Fitting a nanobody to a SpoIIAA-like protein

A glycine lay in the middle of the site on this target, a SpoIIAA-like protein from Malonomonas rubra. With no side chain, it left a low spot on a helix, flanked by leucines, a phenylalanine, an isoleucine and a methionine.

Target sequence: MNLDLNFDSKRNLMRQILHGACSIPDLASIFKEMRKFNIKPDLRIYTDITDADLKGANYNSVSLLEKHLDEFIDHYLPVRKAIVVESLLEFGIARMYQTLAEKDGFEVQVFKCSDEAYRWLEN

Starting nanobody: QVQLQESGGGLVQAGGSLRLSCAASGSSSSFFVVGWYRQAPGKQRELVAVIVGSSTDYADSVKGRFTISRDNAKNTVYLQMDSLRPEDTAVYYCNAYLNSDFTEEYWGQGTQVTVSS

Computed backbone of the complex, before any changes:
Amino acid sequence: MNLDLNFDSKRNLMRQILHGACSIPDLASIFKEMRKFNIKPDLRIYTDITDADLKGANYNSVSLLEKHLDEFIDHYLPVRKAIVVESLLEFGIARMYQTLAEKDGFEVQVFKCSDEAYRWLEN
Amino acid sequence: QVQLQESGGGLVQAGGSLRLSCAASGSSSSFFVVGWYRQAPGKQRELVAVIVGSSTDYADSVKGRFTISRDNAKNTVYLQMDSLRPEDTAVYYCNAYLNSDFTEEYWGQGTQVTVSS
């Protein structure tokens, strides 16, 4: 997995761009990398999976990822997460994650267009 | 044996409308995620509309003109295409997953939509 991870401290915005084959250990390792940044409450997350190969993703694996991420998310509420997708499979995975993850203070939305995702995150 | 059956394609003049249907036969399962791809000659296949539960999304090129919907009683998904343009000319394919483990993927055989100027 190649992960482009960037934090814009002025906007409190985390950008995550995934490339290539992604496994659950790979996705879980993103938490460790995120902890290196000086993140504050009212976190904005941009995640682009359009170039990721999510082979083997299913309900169980997405549920495990959600549980790990949820512990991280709780420290920075309120949080908005925009997930950018391209394929039917990516949309199905992202929508499933959204259903599992959304709660008071944590909004998740799925977009096909980066510009719409960024606009939603800036509101 | 599950099959996706597409219908509603054809020839239409620019500005006109068509409604595509995609019905699953051979299964009583509802769609988990379903959408429409299109492929014009010499171009890559493009996801134009998708529905999961009550959530829908569209390619920018069709937003405001196409509407995806479903009738769970008939196990059928529709693509209402309004204000059609010549650039919408393509073979349209229904693609669906019937479960959340993404192990039951199905494709329709495609239906031609031709928009004349």

Residues are numbered sequentially along each chain, with no antibody numbering scheme. Every structure and outcome here is a computed view of the interface, and none was measured in a laboratory.

At the start, the binder's Val33 in CDR1 and Phe102 in CDR3 met that glycine, the target's Gly92. The binder's Val50 reached target Leu88 and Phe91, and its framework Tyr37 hydrogen-bonded to the backbone of Leu88. Each trial altered the best design so far, called the working design.

Trial 1 changed the binder's Asp57 to Asn and Asp101 to Tyr, a pair best thought of as a large predicted downgrade to binding. Asp57 in CDR2 had rested on target Phe91, and Asp101 in CDR3 on target Asn58. The variant could not be placed reliably, and neither substitution could be blamed separately.

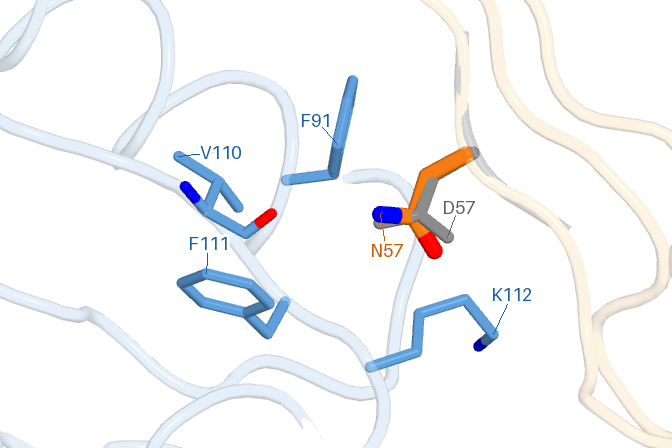
Asp57 to Asn, laid onto the earlier pose near target Phe91, Val110, Phe111 and Lys112, with the old side chain gray, the new one orange and the target blue. Throughout, dashed lines are the polar contacts of just the one model drawn; some don't hold up in repeat predictions, and the text doesn't count them.

Trial 2, Ser100 to Tyr, was annotated as neutral for predicted affinity. This CDR3 serine had only grazed target Asn58, Tyr59 and Met96, whereas the ring settled against Met96. Aromatic rings suit methionine, but this one earned no clear advantage and was not kept.

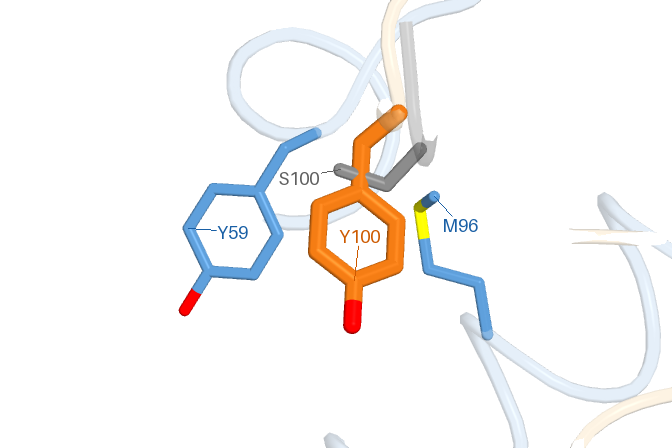
Ser100 to Tyr, with target Tyr59 and Met96.

With Ser55 to Gly in place in trial 3, the binder was predicted to match the working design. A faint CDR2 contact with target Arg95 vanished. Binder Tyr37 and Leu47 left target Leu88, while Phe32 gained target Gly92 and Ile93, and Phe102 gained Asn58. These shifts apparently balanced, and the serine stayed.

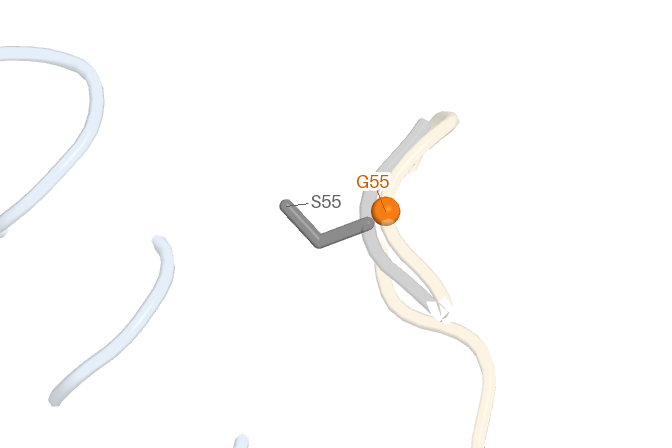
Ser55 to Gly, with the old binder laid onto the new pose and no target residue close enough to draw.

After Ser55 to Tyr in trial 4, the modelled binder held on about as tightly as the working design. The ring lay against target Phe91 and Arg95, far more contact than serine had made. Since glycine and tyrosine fared alike, position 55 seemed to matter little, and it was left alone.

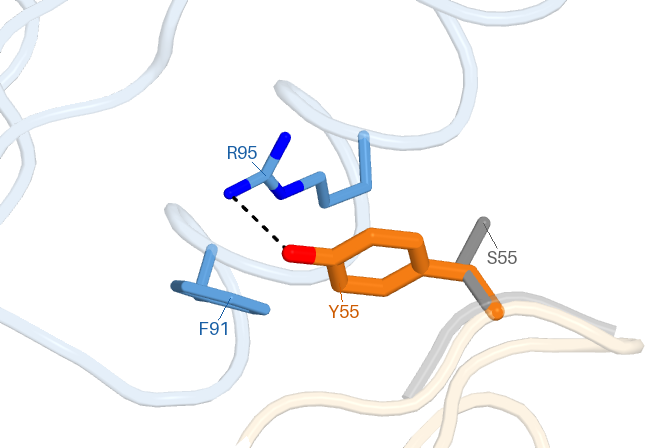
Ser55 to Tyr near target Phe91 and Arg95, with the old binder laid onto the new pose.

Trial 5, Val33 to Pro, amounted to a neutral substitution for predicted binding. Proline touched target Leu88 and Gly92 just as valine had, presumably because both are compact and nonpolar. Valine was retained.

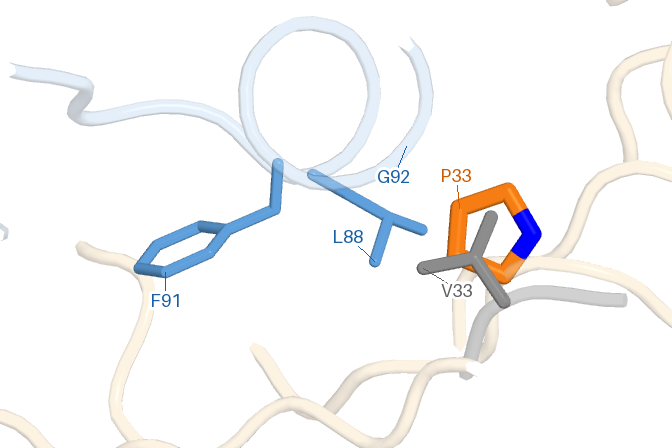
Val33 to Pro, with target Leu88, Phe91 and Gly92.

Trial 6 combined Asp57 to Phe with Ser100 to Tyr, and the prediction was affinity-enhancing. Phe57 kept the contact with target Phe91, offering a nonpolar ring in place of a carboxylate, which is costly to shield from water. Tyr100 again met target Met96, and binder Asp101 left target Asn58. Tyr100 alone had been neutral, so the gain probably came from Phe57 or from the two together. Both entered the working design.

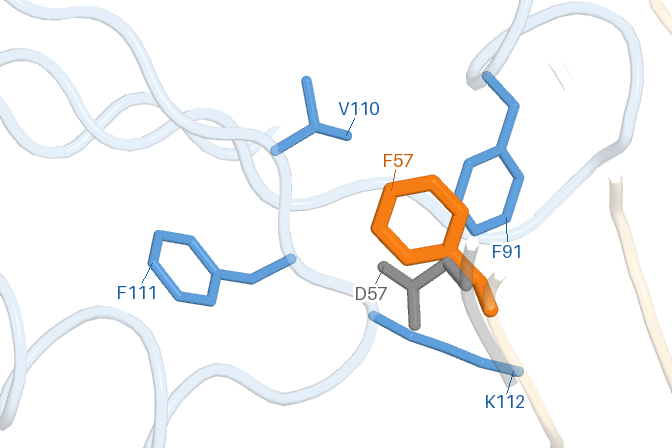
Asp57 to Phe, with target Phe91, Val110, Phe111 and Lys112.

With Asn95 to Trp in trial 7, the binder fell far short of the working design in predicted binding. The asparagine, at the base of CDR3, had touched target Leu88, and the variant found no dependable placement. Tryptophan ordinarily suits leucine, so lack of room was the likely problem. Asn95 stayed.

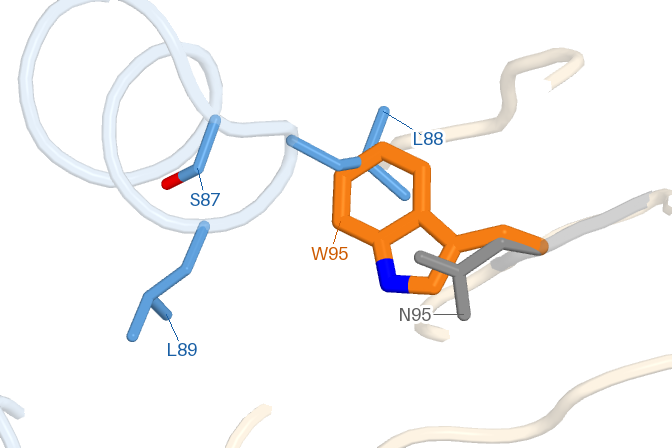
Asn95 to Trp, laid onto the earlier pose near target Ser87, Leu88 and Leu89.

After Val50 to Thr and Tyr97 to Arg in trial 8, the binder was expected to hold on far more loosely. Val50 in CDR2 had covered target Leu88 and Phe91, and Tyr97 in CDR3 had covered Leu88 and Leu89. No convincing complex emerged. A hydroxyl and a charge plausibly suited this greasy surface poorly, though their effects could not be separated, and both were dropped.

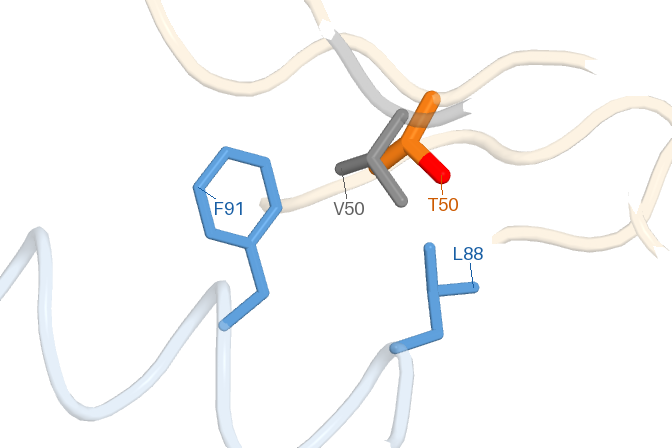
Val50 to Thr, with target Leu88 and Phe91.

Trial 9, Phe102 to Arg, counted as a large downgrade to predicted binding. The phenylalanine had filled the space bounded by target Leu89, Gly92, Ile93 and Met96. With arginine the binding arrangement became uncertain, probably because those residues offered its charge no partner. It was discarded.

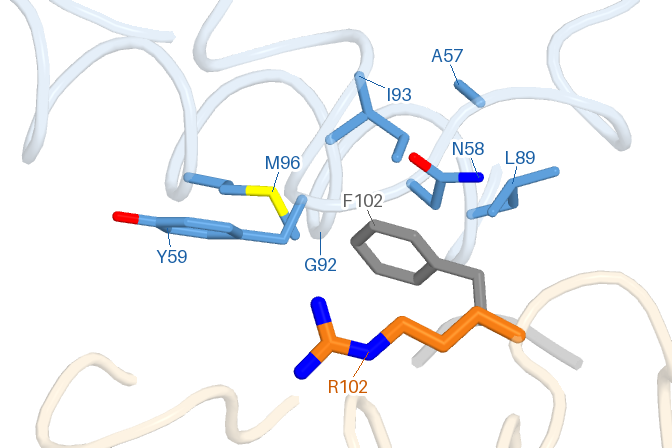
Phe102 to Arg, with target residues including Leu89, Gly92, Ile93 and Met96.

Trial 10 paired Phe32 to Asp with Tyr58 to His, and the prediction was strongly affinity-reducing. Binder Phe32 in CDR1 had leaned on target Gly92 and Met96, while binder Tyr58 in CDR2 had only brushed target Lys112. The variant lacked a trustworthy docking position and was set aside. A carboxylate beside methionine was a suspect, but this trial could not isolate it.

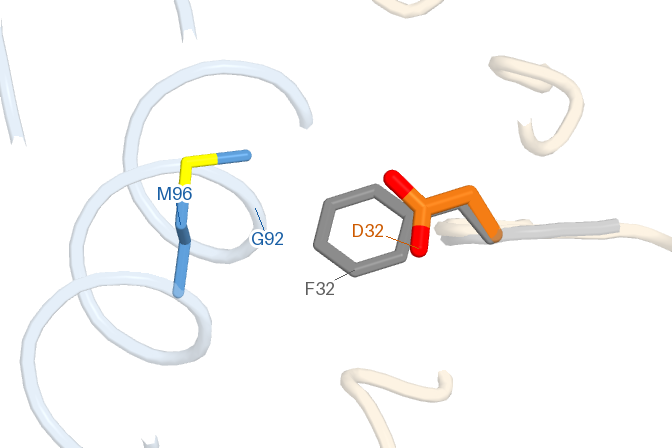
Phe32 to Asp, laid onto the earlier pose near target Gly92 and Met96.

With Phe32 to Ile in trial 11, the binder was computed to equal the working design. Isoleucine made no lasting contact with the target, so the ring's contacts with Gly92 and Met96 appeared dispensable. Any harm from aspartate here would thus have had more to do with what it added than with the missing ring. Phe32 remained.

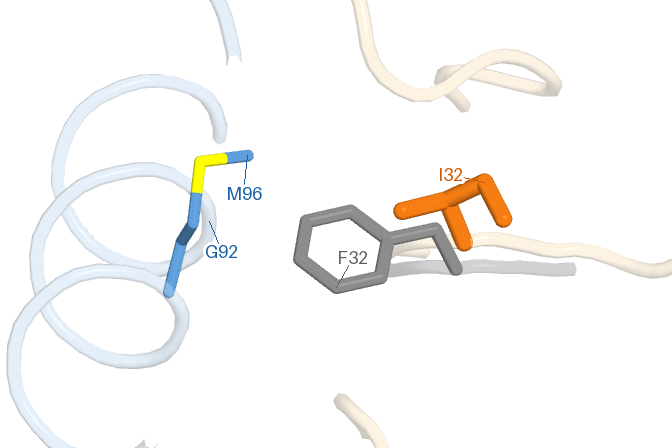
Phe32 to Ile, with target Gly92 and Met96.

After Tyr97 to Phe in trial 12, the predicted grip was about as tight as before. The ring still lay on target Leu88 and Leu89, suggesting that the hydroxyl contributed little. Tyrosine was kept.

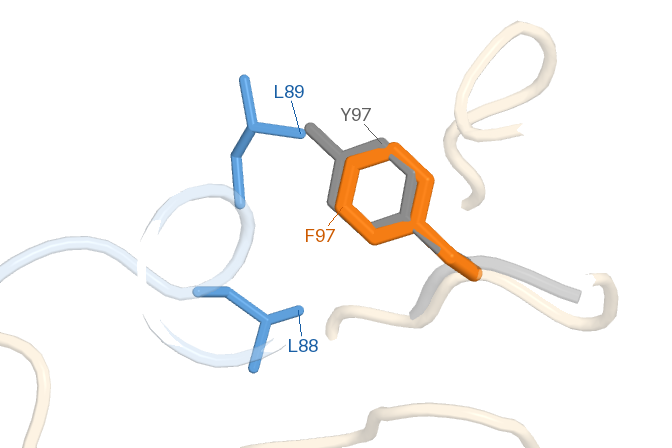
Tyr97 to Phe, with target Leu88 and Leu89.

Trial 13 made Tyr58 to His alone, a neutral substitution in the prediction. The glancing contact with target Lys112 disappeared at no evident cost, which pointed to Asp32 as the main trouble in trial 10. The working design was unchanged.

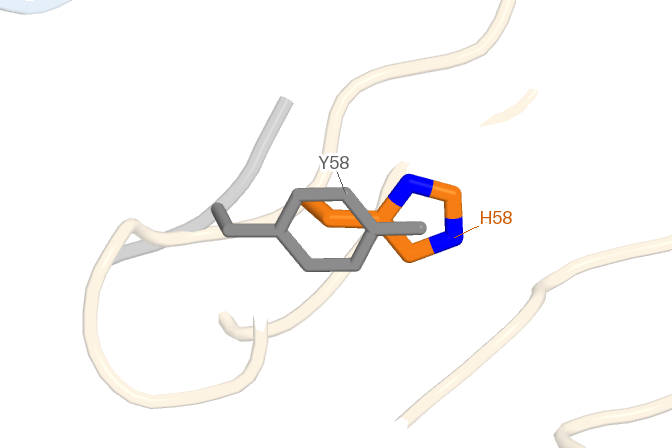
Tyr58 to His, with no target residue close enough to draw.

Trial 14, Phe102 to Leu, was predicted to be strongly affinity-enhancing. Leucine touched the same target residues, Leu89, Gly92, Ile93 and Met96. Binder Phe32 gained target Arg95, while Tyr37 lost its hydrogen bond to Leu88. The contacts alone did not explain so large a gain, although a smaller nonpolar side chain may have seated better over the glycine. Leu102 joined the working design.

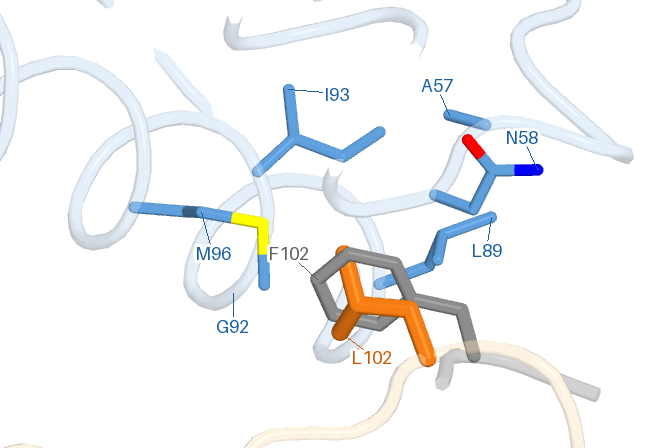
Phe102 to Leu, with target residues including Leu89, Gly92, Ile93 and Met96.

With Phe57 to Val and Leu102 to Ile in trial 15, the modelled binder underperformed the working design by a wide margin. Phe57 had by then been touching target Val110 as well as Phe91, but valine reached only Phe91. Ile102 made no stable contact, perhaps because it branches closer to the backbone than leucine. Binder Phe32 left target Arg95 as Ser55 met it, the Tyr37 hydrogen bond returned, and binder Asp60 came near the like-charged target Glu116. Either substitution could have driven the loss, and neither was kept.

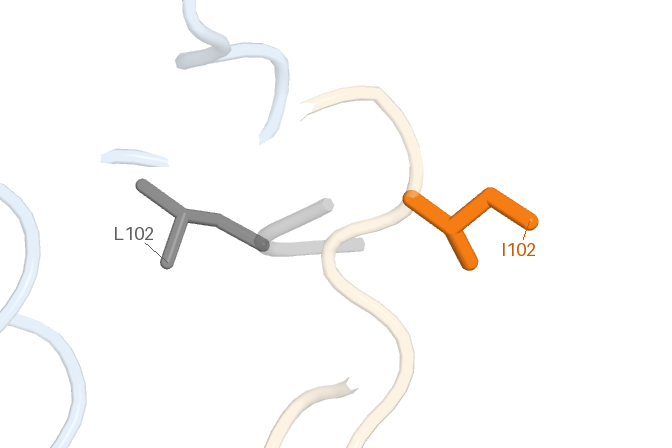
Leu102 to Ile, with the old binder laid onto the new pose and no target residue close enough to draw.

After Tyr100 to Glu in trial 16, the binder was predicted to hold on more loosely. Tyrosine had rested against target Tyr59 and Met96, whereas glutamate only skimmed Met96, and the Tyr37 hydrogen bond reappeared. Because serine had earlier matched tyrosine, the added charge may have mattered as much as the lost ring. Tyr100 stayed.

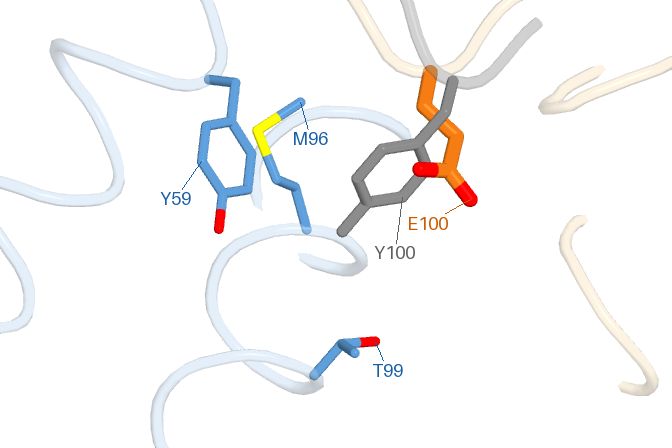
Tyr100 to Glu, with target Tyr59, Met96 and Thr99.

Trial 17, Phe57 to Leu, was a downgrade to predicted binding. Leucine kept target Phe91 but traded Val110 for Phe111 and Lys112. Binder Tyr37 regained its hold on target Leu88, and Leu47 moved from Phe91 to Lys112. Binder Phe32 lost target Arg95, and Leu102 lost Gly92. The aromatic ring may have been setting the angle of the whole binder, and it was retained.

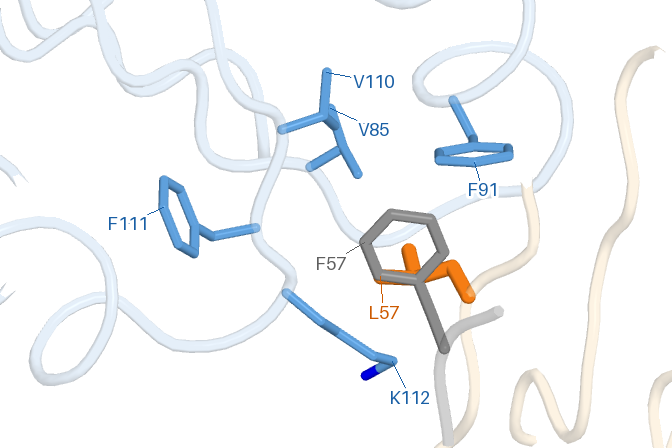
Phe57 to Leu, with target Val85, Phe91, Val110, Phe111 and Lys112.

The best design overall came from trial 14 and carried Asp57 to Phe, Ser100 to Tyr and Phe102 to Leu. Its predicted binding was far better than that of the start, and its interface was modelled with confidence.

Final nanobody: QVQLQESGGGLVQAGGSLRLSCAASGSSSSFFVVGWYRQAPGKQRELVAVIVGSSTFYADSVKGRFTISRDNAKNTVYLQMDSLRPEDTAVYYCNAYLNYDLTEEYWGQGTQVTVSS

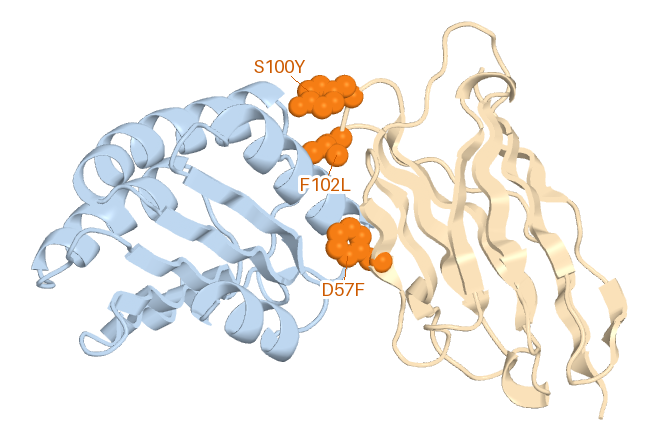
The whole final complex, with the target pale blue, the binder pale orange and the side chains that differ from the start as orange spheres.

The predictions favored nonpolar cover for the target helix from Leu88 to Met96, shaped to fit each spot. On the binder, that meant leucine at 102 over target Gly92, and phenylalanine at 57 against target Phe91 and Val110. Around target Leu88 they supported a compact side chain at 33, valine at 50, the modest asparagine at 95 and an aromatic ring at 97. Tyrosine at 100 suited target Tyr59 and Met96, while binder positions 55 and 58 tolerated the changes tried.

They disfavored arginine at 102, glutamate at 100, probably aspartate at 32, tryptophan at 95, and leucine in place of the ring at 57. The Tyr37 hydrogen bond did not appear worth protecting, since the best design lacked it and several variants with weaker predicted binding had it.